Engineer: The target is an ABM domain-containing protein from Sphingomonadales: MAFSFLSRFRIKGECEDEFLALAREMEVLAQQEPGTLHYKFFRLAEPGMFAVHESFVDQQADEAHMAYAHNRPLIARIVDCMDGAYERELLFDLEPHPKG

The starting nanobody, numbered sequentially, is: QVQLQESGGGLVQAGGSLRLSCAASGNTFSIYTMGWYRQAPGKERELVASITYTGRTNYADSVKGRFTISRDNAKNTVYLQMNSLKPEDTAVYYCAANTYRNLRGGPGDLSGADYWGQGTQVTVSS

Predicted starting complex, target first:
Amino acid sequence: MAFSFLSRFRIKGECEDEFLALAREMEVLAQQEPGTLHYKFFRLAEPGMFAVHESFVDQQADEAHMAYAHNRPLIARIVDCMDGAYERELLFDLEPHPKG
Amino acid sequence: QVQLQESGGGLVQAGGSLRLSCAASGNTFSIYTMGWYRQAPGKERELVASITYTGRTNYADSVKGRFTISRDNAKNTVYLQMNSLKPEDTAVYYCAANTYRNLRGGPGDLSGADYWGQGTQVTVSS
């Protein structure tokens, strides 16, 4: 079963351009990570609000994602751009994966 | 699994200085905020100072201007330089760390920290 979650957060207005550049870079790097199934940022309808959908083959793949040396400073800078806490919601498939 | 090990505590006269260190080991990659709490006998544990991976700091009002927190990300170590020490600073000082997966109050927050050290005694004599 995949290890998946949706995180929602606010970005400081003065950091938005930097955040967008960091998010694009993270998406490109995630395409090279063998255990990362999906990694994409979204703008939410409320101004200043964003989300990221992350999906990994398992929890160890999420740990490997965080452990890559190129990811750690980017993640830290994204967190520094946040205004307040973020909310994470675990996602579970509705049934066994329908495609092999 | 993260372990935190404090060092640098001891006995010092009022007006003196001490420098505390806290080294993190284990799976440190998710650590975002590190910092120091203290607990004096008969008192509740209070936040002293915190620092994020990117260097943003926060201090308790009672220590502003006297204490400086700093961090060496390559060594996964946080330091607390304590100057102009007062008898009121006497306490057990605990290192604490939180991950970016658990930032309930936002960046710099150490509420409900994921990891704690065993503590180091600081005693300031008059």
């Amino acid at each position: 079963m995949a290890f998946s979650f949706l995180s929602r957060f606010r970005i400081k207005g003065e950091c938005e351009d930097e955040f967008l550049a960091l998010a694009r870079e993270m998406e490109v790097l995630a395409q090279q990570e063998p255990g990362t199934l999906h990694y994409k940022f979204f703008r939410l309808a409320e101004p200043g609000m964003f989300a990221v959908h992350e999906s990994f083959v398992d929890q160890q793949a999420d740990e490997a994602h965080m452990a890559y040396a190129h990811n750690r400073p980017l993640i830290a800078r994204i967190v520094d751009c946040m205004d307040g806490a973020y909310e994470r919601e675990l996602l579970f498939d509705l049934e066994p994966h329908p495609k092999g | 699994q993260v372990q935190l090990q404090e060092s640098g505590g001891g006995l010092v006269q009022a007006g003196g200085s001490l420098r505390l260190s806290c080294a993190a080991s284990g799976n440190t990659f998710s650590i975002y905020t590190m910092g120091w709490y203290r607990q004096a006998p008969g008192k509740e544990r209070e936040l002293v100072a915190s620092i994020t991976y990117t260097g943003r700091t926060n201090y308790a009002d009672s220590v502003k201007g006297r204490f400086t927190i700093s961090r060496d990300n390559a060594k996964n170590t946080v330091y607390l330089q304590m100057n102009s020490l007062k008898p009121e600073d006497t306490a057990v000082y605990y290192c604490a760390a939180n991950t970016y997966r658990n930032l309930r109050g936002g960046p710099g927050d150490l509420s409900g920290a994921d990891y704690w050290g065993q503590g180091t005694q600081v005693t300031v004599s008059s």

Analyst: Every structure and outcome here is a computed prediction, not a laboratory measurement.

Engineer: Would Y53Q, R56W and Y100L give me a better predicted binder? In CDR2, Tyr53 packs against target Arg72 and Ala76, and Arg56 lies near target Lys12, also positive. In CDR3, Tyr100 contacts target Ile75 and Val79 and hydrogen-bonds to Tyr86 through backbone.

Analyst: No, a much worse one, with no reliable pose. Removing both aromatic rings may strip packing from the target's helix, but the substitutions can't be judged separately.

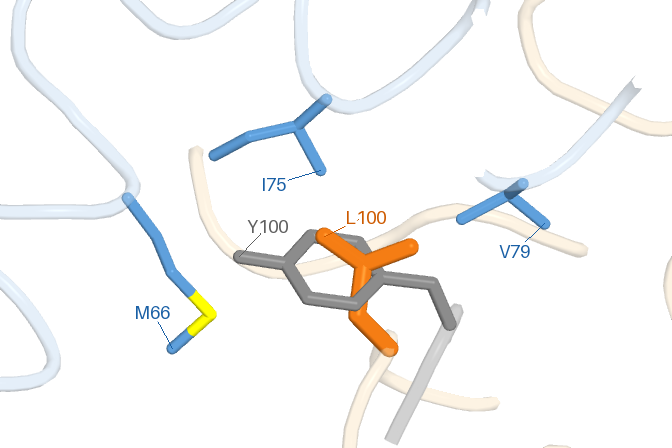
Y100L beside target Met66, Ile75 and Val79, with old side chains gray, new ones orange and target residues blue. Only one of the repeated predictions is pictured each time, with dashes for its possible hydrogen bonds; the description keeps to bonds found in a majority of the models.

Engineer: Would I regret ordering Y53D with T54D? Thr54, in CDR2, touches target Ala76 and hydrogen-bonds to Asp80.

Analyst: Probably; predicted binding gets much worse, and the pose is uncertain. Adding negative charges near target Asp80 plausibly causes repulsion.

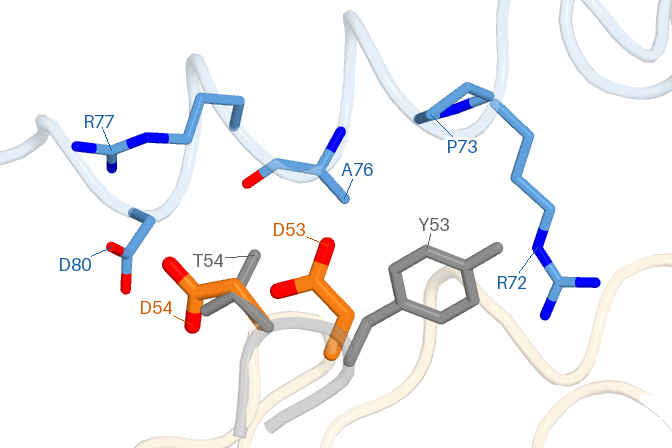
Y53D and T54D overlaid on the earlier pose, near target Arg72, Ala76 and Asp80.

Engineer: Is the design with Y32M, G105L and G106D predicted to bind more strongly? CDR1's Tyr32 rests on target Ala76 and Val79. In CDR3, both glycines graze target Ala85, and Gly106 also Gly84.

Analyst: No, it appears to bind more weakly, without a dependable pose. Replacing the glycines could restrict the loop's shape, though the lost ring may also matter.

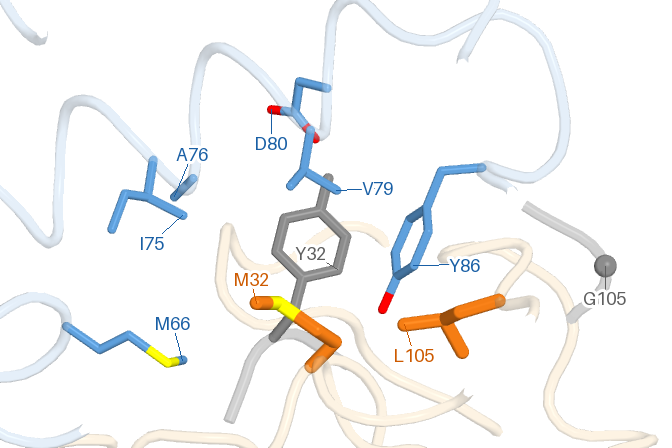
Y32M and G105L near target Ala76, Val79 and Tyr86.

Engineer: Is predicted binding lower or higher after F29M? CDR1's Phe29 lies against target Ala67 and Arg72.

Analyst: Essentially the same. Met29 keeps that packing and adds a backbone hydrogen bond to target Arg72, so a flexible hydrophobic side chain seems an adequate stand-in. The starting design remains the current lead.

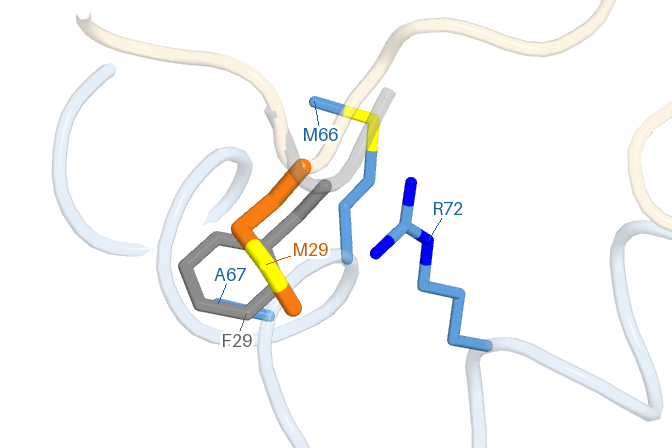
F29M beside target Met66, Ala67 and Arg72.

Engineer: Would F29Q, I31W and T54Y make a better binder? CDR1's Ile31 only brushes target Arg72, while Phe29 and Thr54 contact the helices.

Analyst: No, the prediction is worse, with no trustworthy pose. Tyrosine may be too large for the threonine's place by target Asp80, but either CDR1 substitution could be responsible.

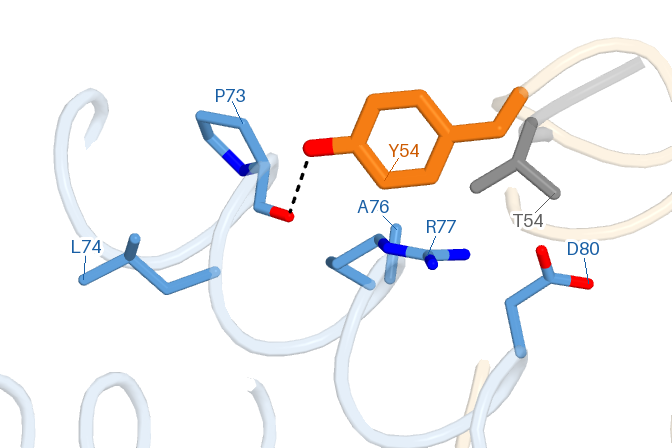
T54Y near target Ala76, Arg77 and Asp80.

Engineer: Would I regret F29Y with G106N? These replace the ring on target Ala67 and Arg72 and the glycine skimming target Gly84 and Ala85.

Analyst: No, predicted binding improves greatly, and this becomes the current lead. Tyr29 packs on target Met66 and Ala67, with a backbone hydrogen bond to Arg72. Asn106 settles against the target's Gly84 and Ala85. Binder Tyr100 and Arg101 gain backbone hydrogen bonds to target Arg88 and Tyr86 respectively, and binder Arg104 meets target Glu87. CDR3 seems better seated, though neither substitution can take sole credit.

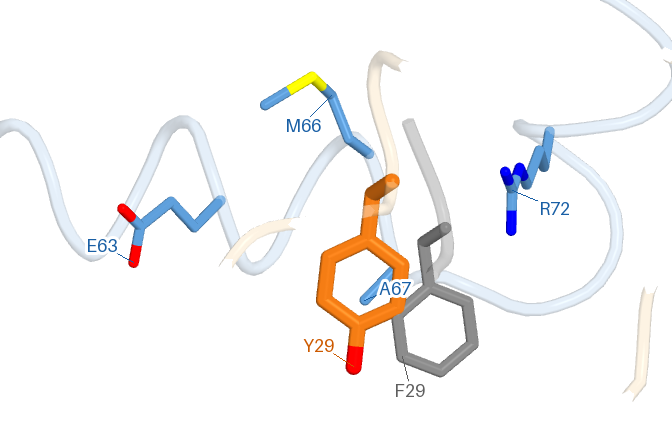
F29Y among target Glu63, Met66, Ala67 and Arg72.

Engineer: Is Y32I, Y100F and L103M predicted to strengthen that lead? Tyr32 now also hydrogen-bonds to target Asp80. Tyr100 packs on target Met66, Ile75 and Tyr86, while CDR3's Leu103 grazes target Tyr86 and Arg88.

Analyst: No, binding appears weaker. Ile32 loses the bond to target Asp80, and Phe100 lies on target Ile75 and Val79 without its backbone bonds. Binder Arg101 loses its bond to target Tyr86. Met103 packs on target Arg88 and Asn106 bonds to target Gly84, but these gains apparently don't offset the polar losses.

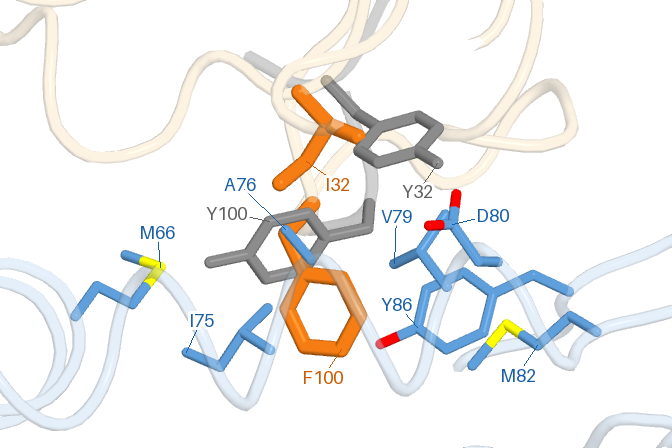
Y100F and Y32I near target Ile75, Val79, Asp80 and Tyr86.

Engineer: Is predicted binding lower or higher after Y53R and T54G? The old pair covers target Arg72, Ala76 and Asp80.

Analyst: Much lower, and no convincing pose emerges. Arginine would face the positive target Arg72, while glycine can't supply threonine's hydroxyl; either could hurt.

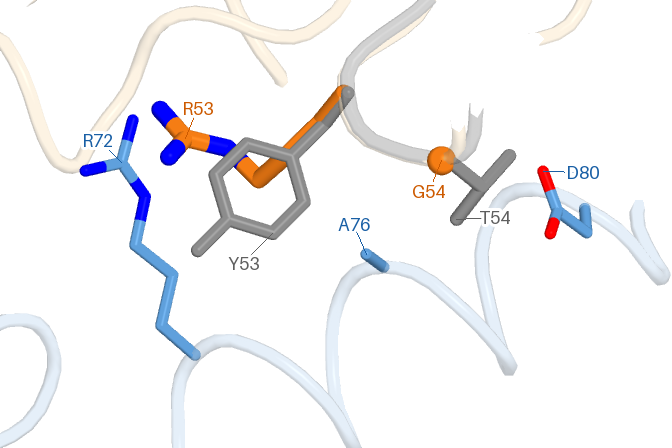
Y53R and T54G overlaid on the earlier pose, beside target Arg72, Ala76 and Asp80.

Engineer: Would G108A give me a better binder? Gly108, in CDR3, has no stable contact with the target.

Analyst: Yes, a better predicted binder, and it becomes the current lead. Ala108 makes no stable contact either, so contacts don't explain the gain. Alanine may reduce the loop's flexibility.

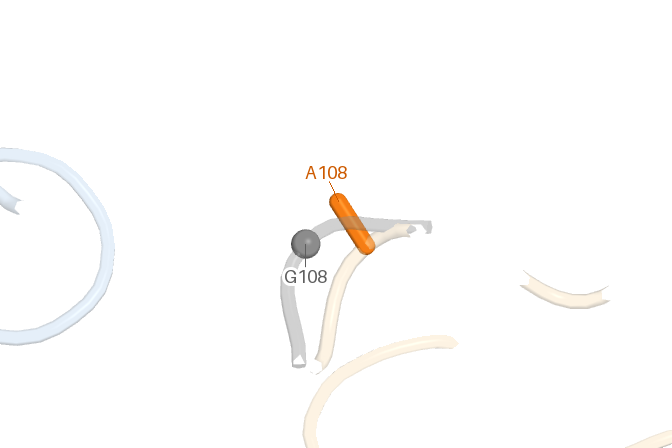
G108A, with no target residue close enough to draw.

Engineer: Would I regret T33S? CDR1's Thr33 has no lasting contact with the target.

Analyst: Probably; predicted binding gets worse. Ser33 stays off the target too, but binder Tyr53 loses its packing on target Pro73. Threonine's methyl group may help position that ring.

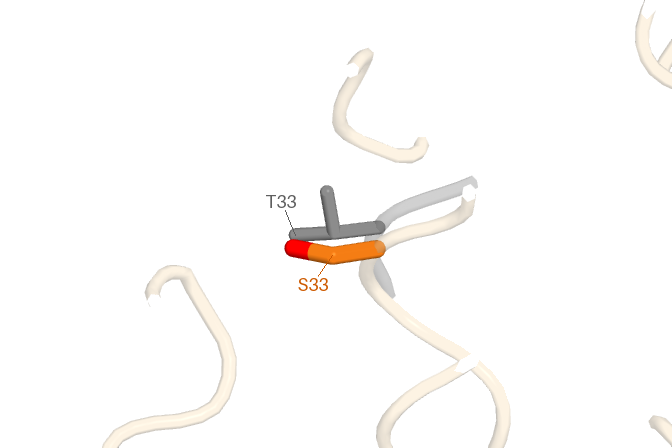
T33S, with no target residue near enough to show.

Engineer: Is the design with Y53L, Y100I and G105I predicted to bind more strongly? Tyr53 covers target Arg72, Pro73 and Ala76, and Tyr100 touches target Met66, Ile75, Val79 and Tyr86. Gly105 pairs backbone to backbone with target Tyr86.

Analyst: No, it appears far weaker, with no reliable pose. Aliphatic side chains may replace the flat rings poorly, and branched isoleucine could disturb the pairing at binder position 105.

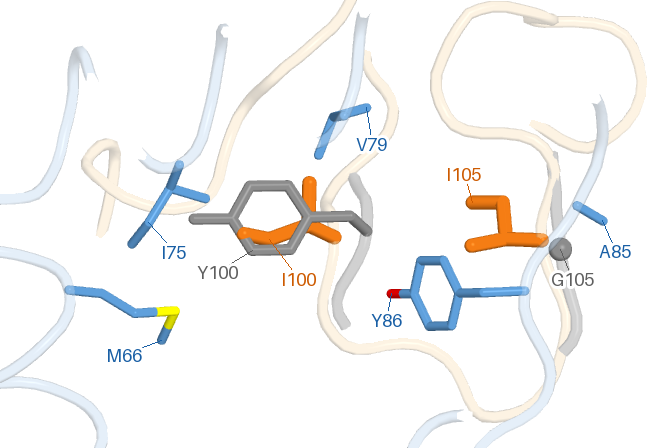
Y100I and G105I near target Ile75, Val79 and Tyr86.

Engineer: Is predicted binding lower or higher after L103V? Leu103 now pairs with target Arg88's backbone and packs on Arg88 and Leu90.

Analyst: Lower. Val103 keeps the backbone bond but loses the packing, probably because it is too short to reach along the target's strand.

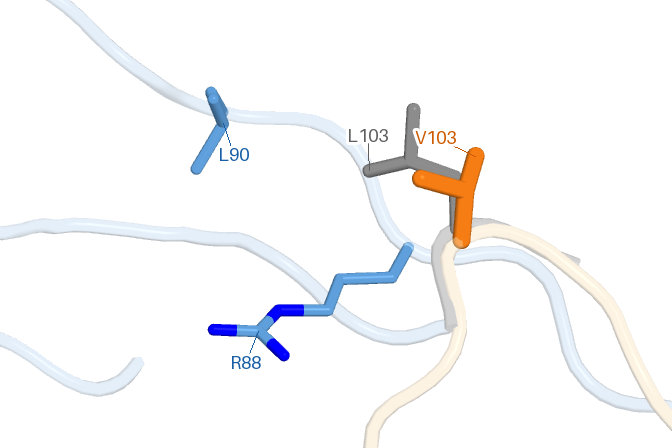
L103V beside target Arg88 and Leu90.

Engineer: Would Y32N, R101K and L103H give me a better binder? Tyr32 contacts target Ala76, Val79 and Asp80, and Leu103 lies on the strand. CDR3's Arg101 packs on target Phe5 and Met66, forms salt bridges with Glu54 and Asp62, and makes backbone bonds to Tyr86 and Arg88, whose positive charge is close by.

Analyst: Yes, a better predicted binder, so all three join the current lead. Asn32 only skims the helix, while Lys101 and His103 retain just their backbone bonds. Binder Tyr29 gains target Glu63, Ile31 bonds to target Arg72, and Asn102 packs on target Leu90, although binder Tyr100 and Asn102 lose bonds to target Tyr86. With so much lost, the contacts don't readily explain the gain; less crowding of like charges near target Arg88 is one possibility.

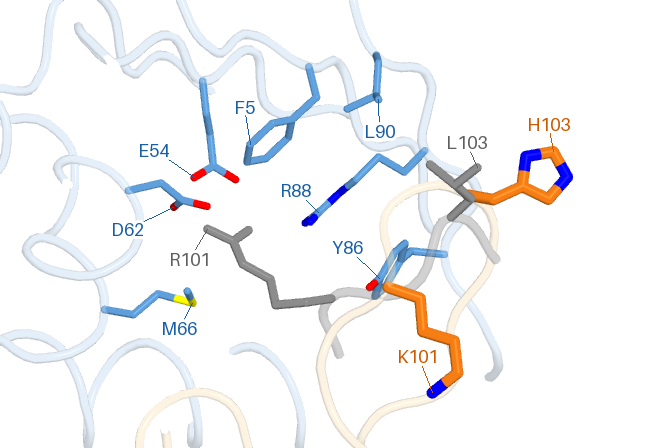
R101K and L103H near target Glu54, Asp62, Tyr86, Arg88 and Leu90.

Engineer: Would I regret Y100K with G105D? Tyr100 now rests on target Val79, and Gly105 still pairs with target Tyr86.

Analyst: Probably; predicted binding gets much worse, and the pose becomes uncertain. Lysine's charge likely suits the hydrophobic patch poorly, and aspartate may upset the backbone pairing.

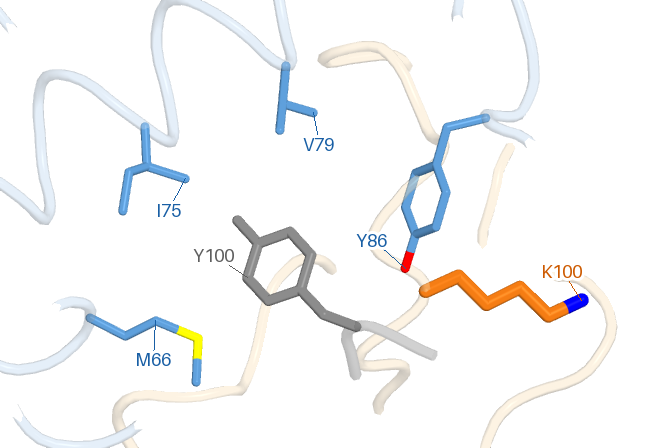
Y100K overlaid on the earlier pose, near target Met66, Ile75, Val79 and Tyr86.

Engineer: Are H103Y and N106F predicted to strengthen binding? His103 pairs with target Arg88, and Asn106 sits against target Gly84 and Ala85.

Analyst: No, it appears much weaker. Both positions keep their contacts, and Tyr103 adds target Leu90. However, binder Asn102 loses Leu90, and binder Thr28 loses its backbone bond to target Arg72. The added bulk may shift the binder.

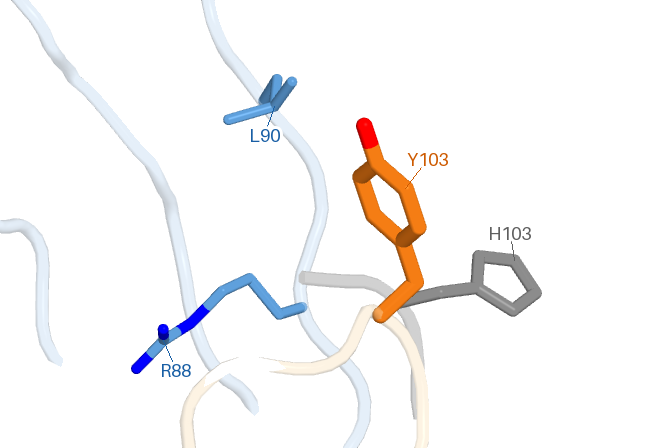
H103Y beside target Arg88 and Leu90.

Engineer: Is predicted binding lower or higher with H103W alone, replacing the histidine paired with target Arg88?

Analyst: Much lower. Trp103 keeps the pairing and packs on target Arg88 and Leu90, and binder Tyr100 and Asn102 regain backbone bonds. Yet Asn102 loses target Leu90, and binder Arg104 loses target Ala85 and its salt bridge to Glu87. A large ring seems to displace its neighbors, which would fit the tyrosine design too.

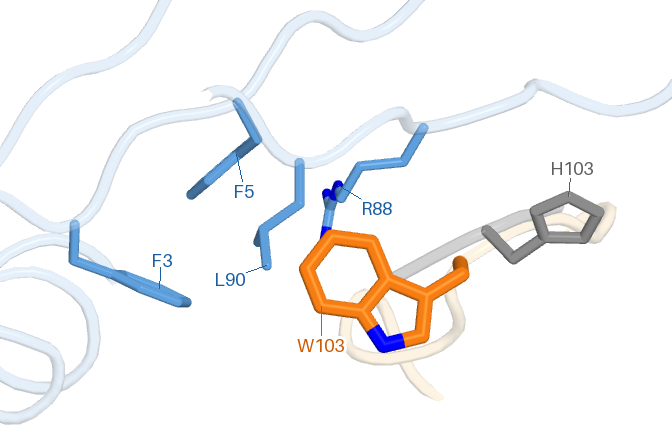
H103W near target Phe3, Phe5, Arg88 and Leu90.

Engineer: Would K101R, H103L and A108I make a better binder? Lys101 and His103 make backbone bonds to the Tyr86–Arg88 stretch of the target, and Ala108 grazes target Val79.

Analyst: No, a much worse one by prediction. Arg101 recovers its salt bridges but again sits near target Arg88. Leu103 touches target Tyr86 instead of pairing with Arg88, and Ile108 makes no stable contact. Binder Asn102 and Arg104 lose their packing. The first two substitutions restore residues of earlier leads, so isoleucine's bulk is a suspect, though it isn't isolated.

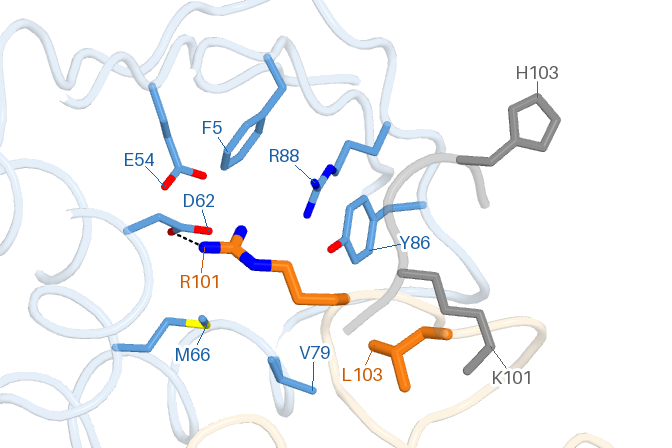
K101R and H103L near target Glu54, Asp62, Tyr86 and Arg88.

Engineer: Would I regret A108N, changing only that alanine at the edge of target Val79?

Analyst: Probably; predicted binding gets much worse. Asn108 packs on target Val79 and hydrogen-bonds to the backbones of Val79 and Met82, and binder Lys101 gains a salt bridge to target Asp62. Binder Asn102 again loses target Leu90. The added contacts don't explain the drop, but a larger residue may reposition the loop.

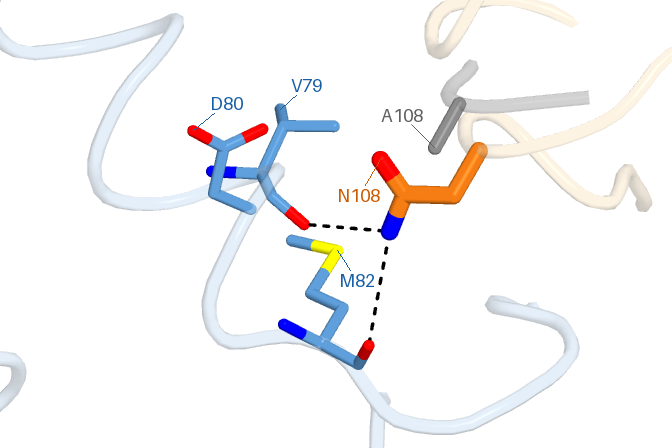
A108N beside target Val79, Asp80 and Met82.

Engineer: Is Y53D alone predicted to bind more strongly? Tyr53 still lies on target Arg72 and Ala76.

Analyst: No, it appears far weaker, with no dependable pose. Although aspartate could attract target Arg72, the ring's broad packing probably matters more, consistent with the designs carrying glutamine, arginine or leucine here.

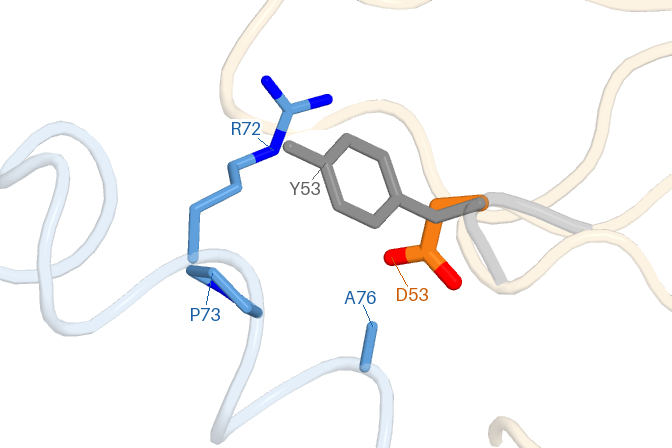
Y53D overlaid on the earlier pose, beside target Arg72, Pro73 and Ala76.

Engineer: Which design comes out best overall?

Analyst: The one carrying F29Y, Y32N, R101K, L103H, G106N and G108A. It has a confidently modelled interface and is predicted to bind far better than the start: QVQLQESGGGLVQAGGSLRLSCAASGNTYSINTMGWYRQAPGKERELVASITYTGRTNYADSVKGRFTISRDNAKNTVYLQMNSLKPEDTAVYYCAANTYKNHRGNPADLSGADYWGQGTQVTVSS

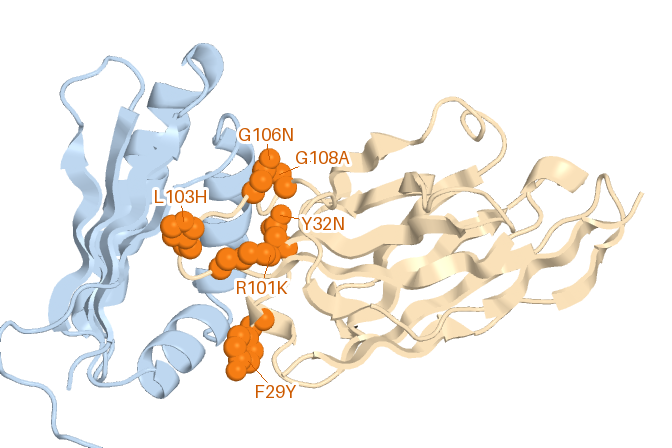
The final complex, target pale blue and binder pale orange, with side chains that differ from the start as orange spheres.

Engineer: What does this target want from a binder?

Analyst: On the target's helices, the predictions favor broad, uncharged side chains: binder Tyr29 across target Glu63, Met66, Ala67 and Arg72, Tyr53 on target Arg72 and Ala76, and Tyr100 on target Val79. Target Asp80 takes a hydrogen bond from the binder's small, polar Thr54 and a salt bridge from its Arg56.

Along the target's loop and strand, they favor backbone bonds from binder Lys101, His103 and Gly105 to target Tyr86 and Arg88. Around these, binder Asn102 packs on target Leu90, Arg104 forms a salt bridge with target Glu87, and Asn106 covers target Gly84 and Ala85.

In the binder, they favor keeping Thr33 and a small alanine at 108, and avoiding large rings or valine at 103. Every design replacing Tyr53, Thr54, Tyr100 or Gly105 fares worse, though only Tyr53 is changed alone. Extra contacts are no reason to choose a substitution if it dislodges the rest of CDR3.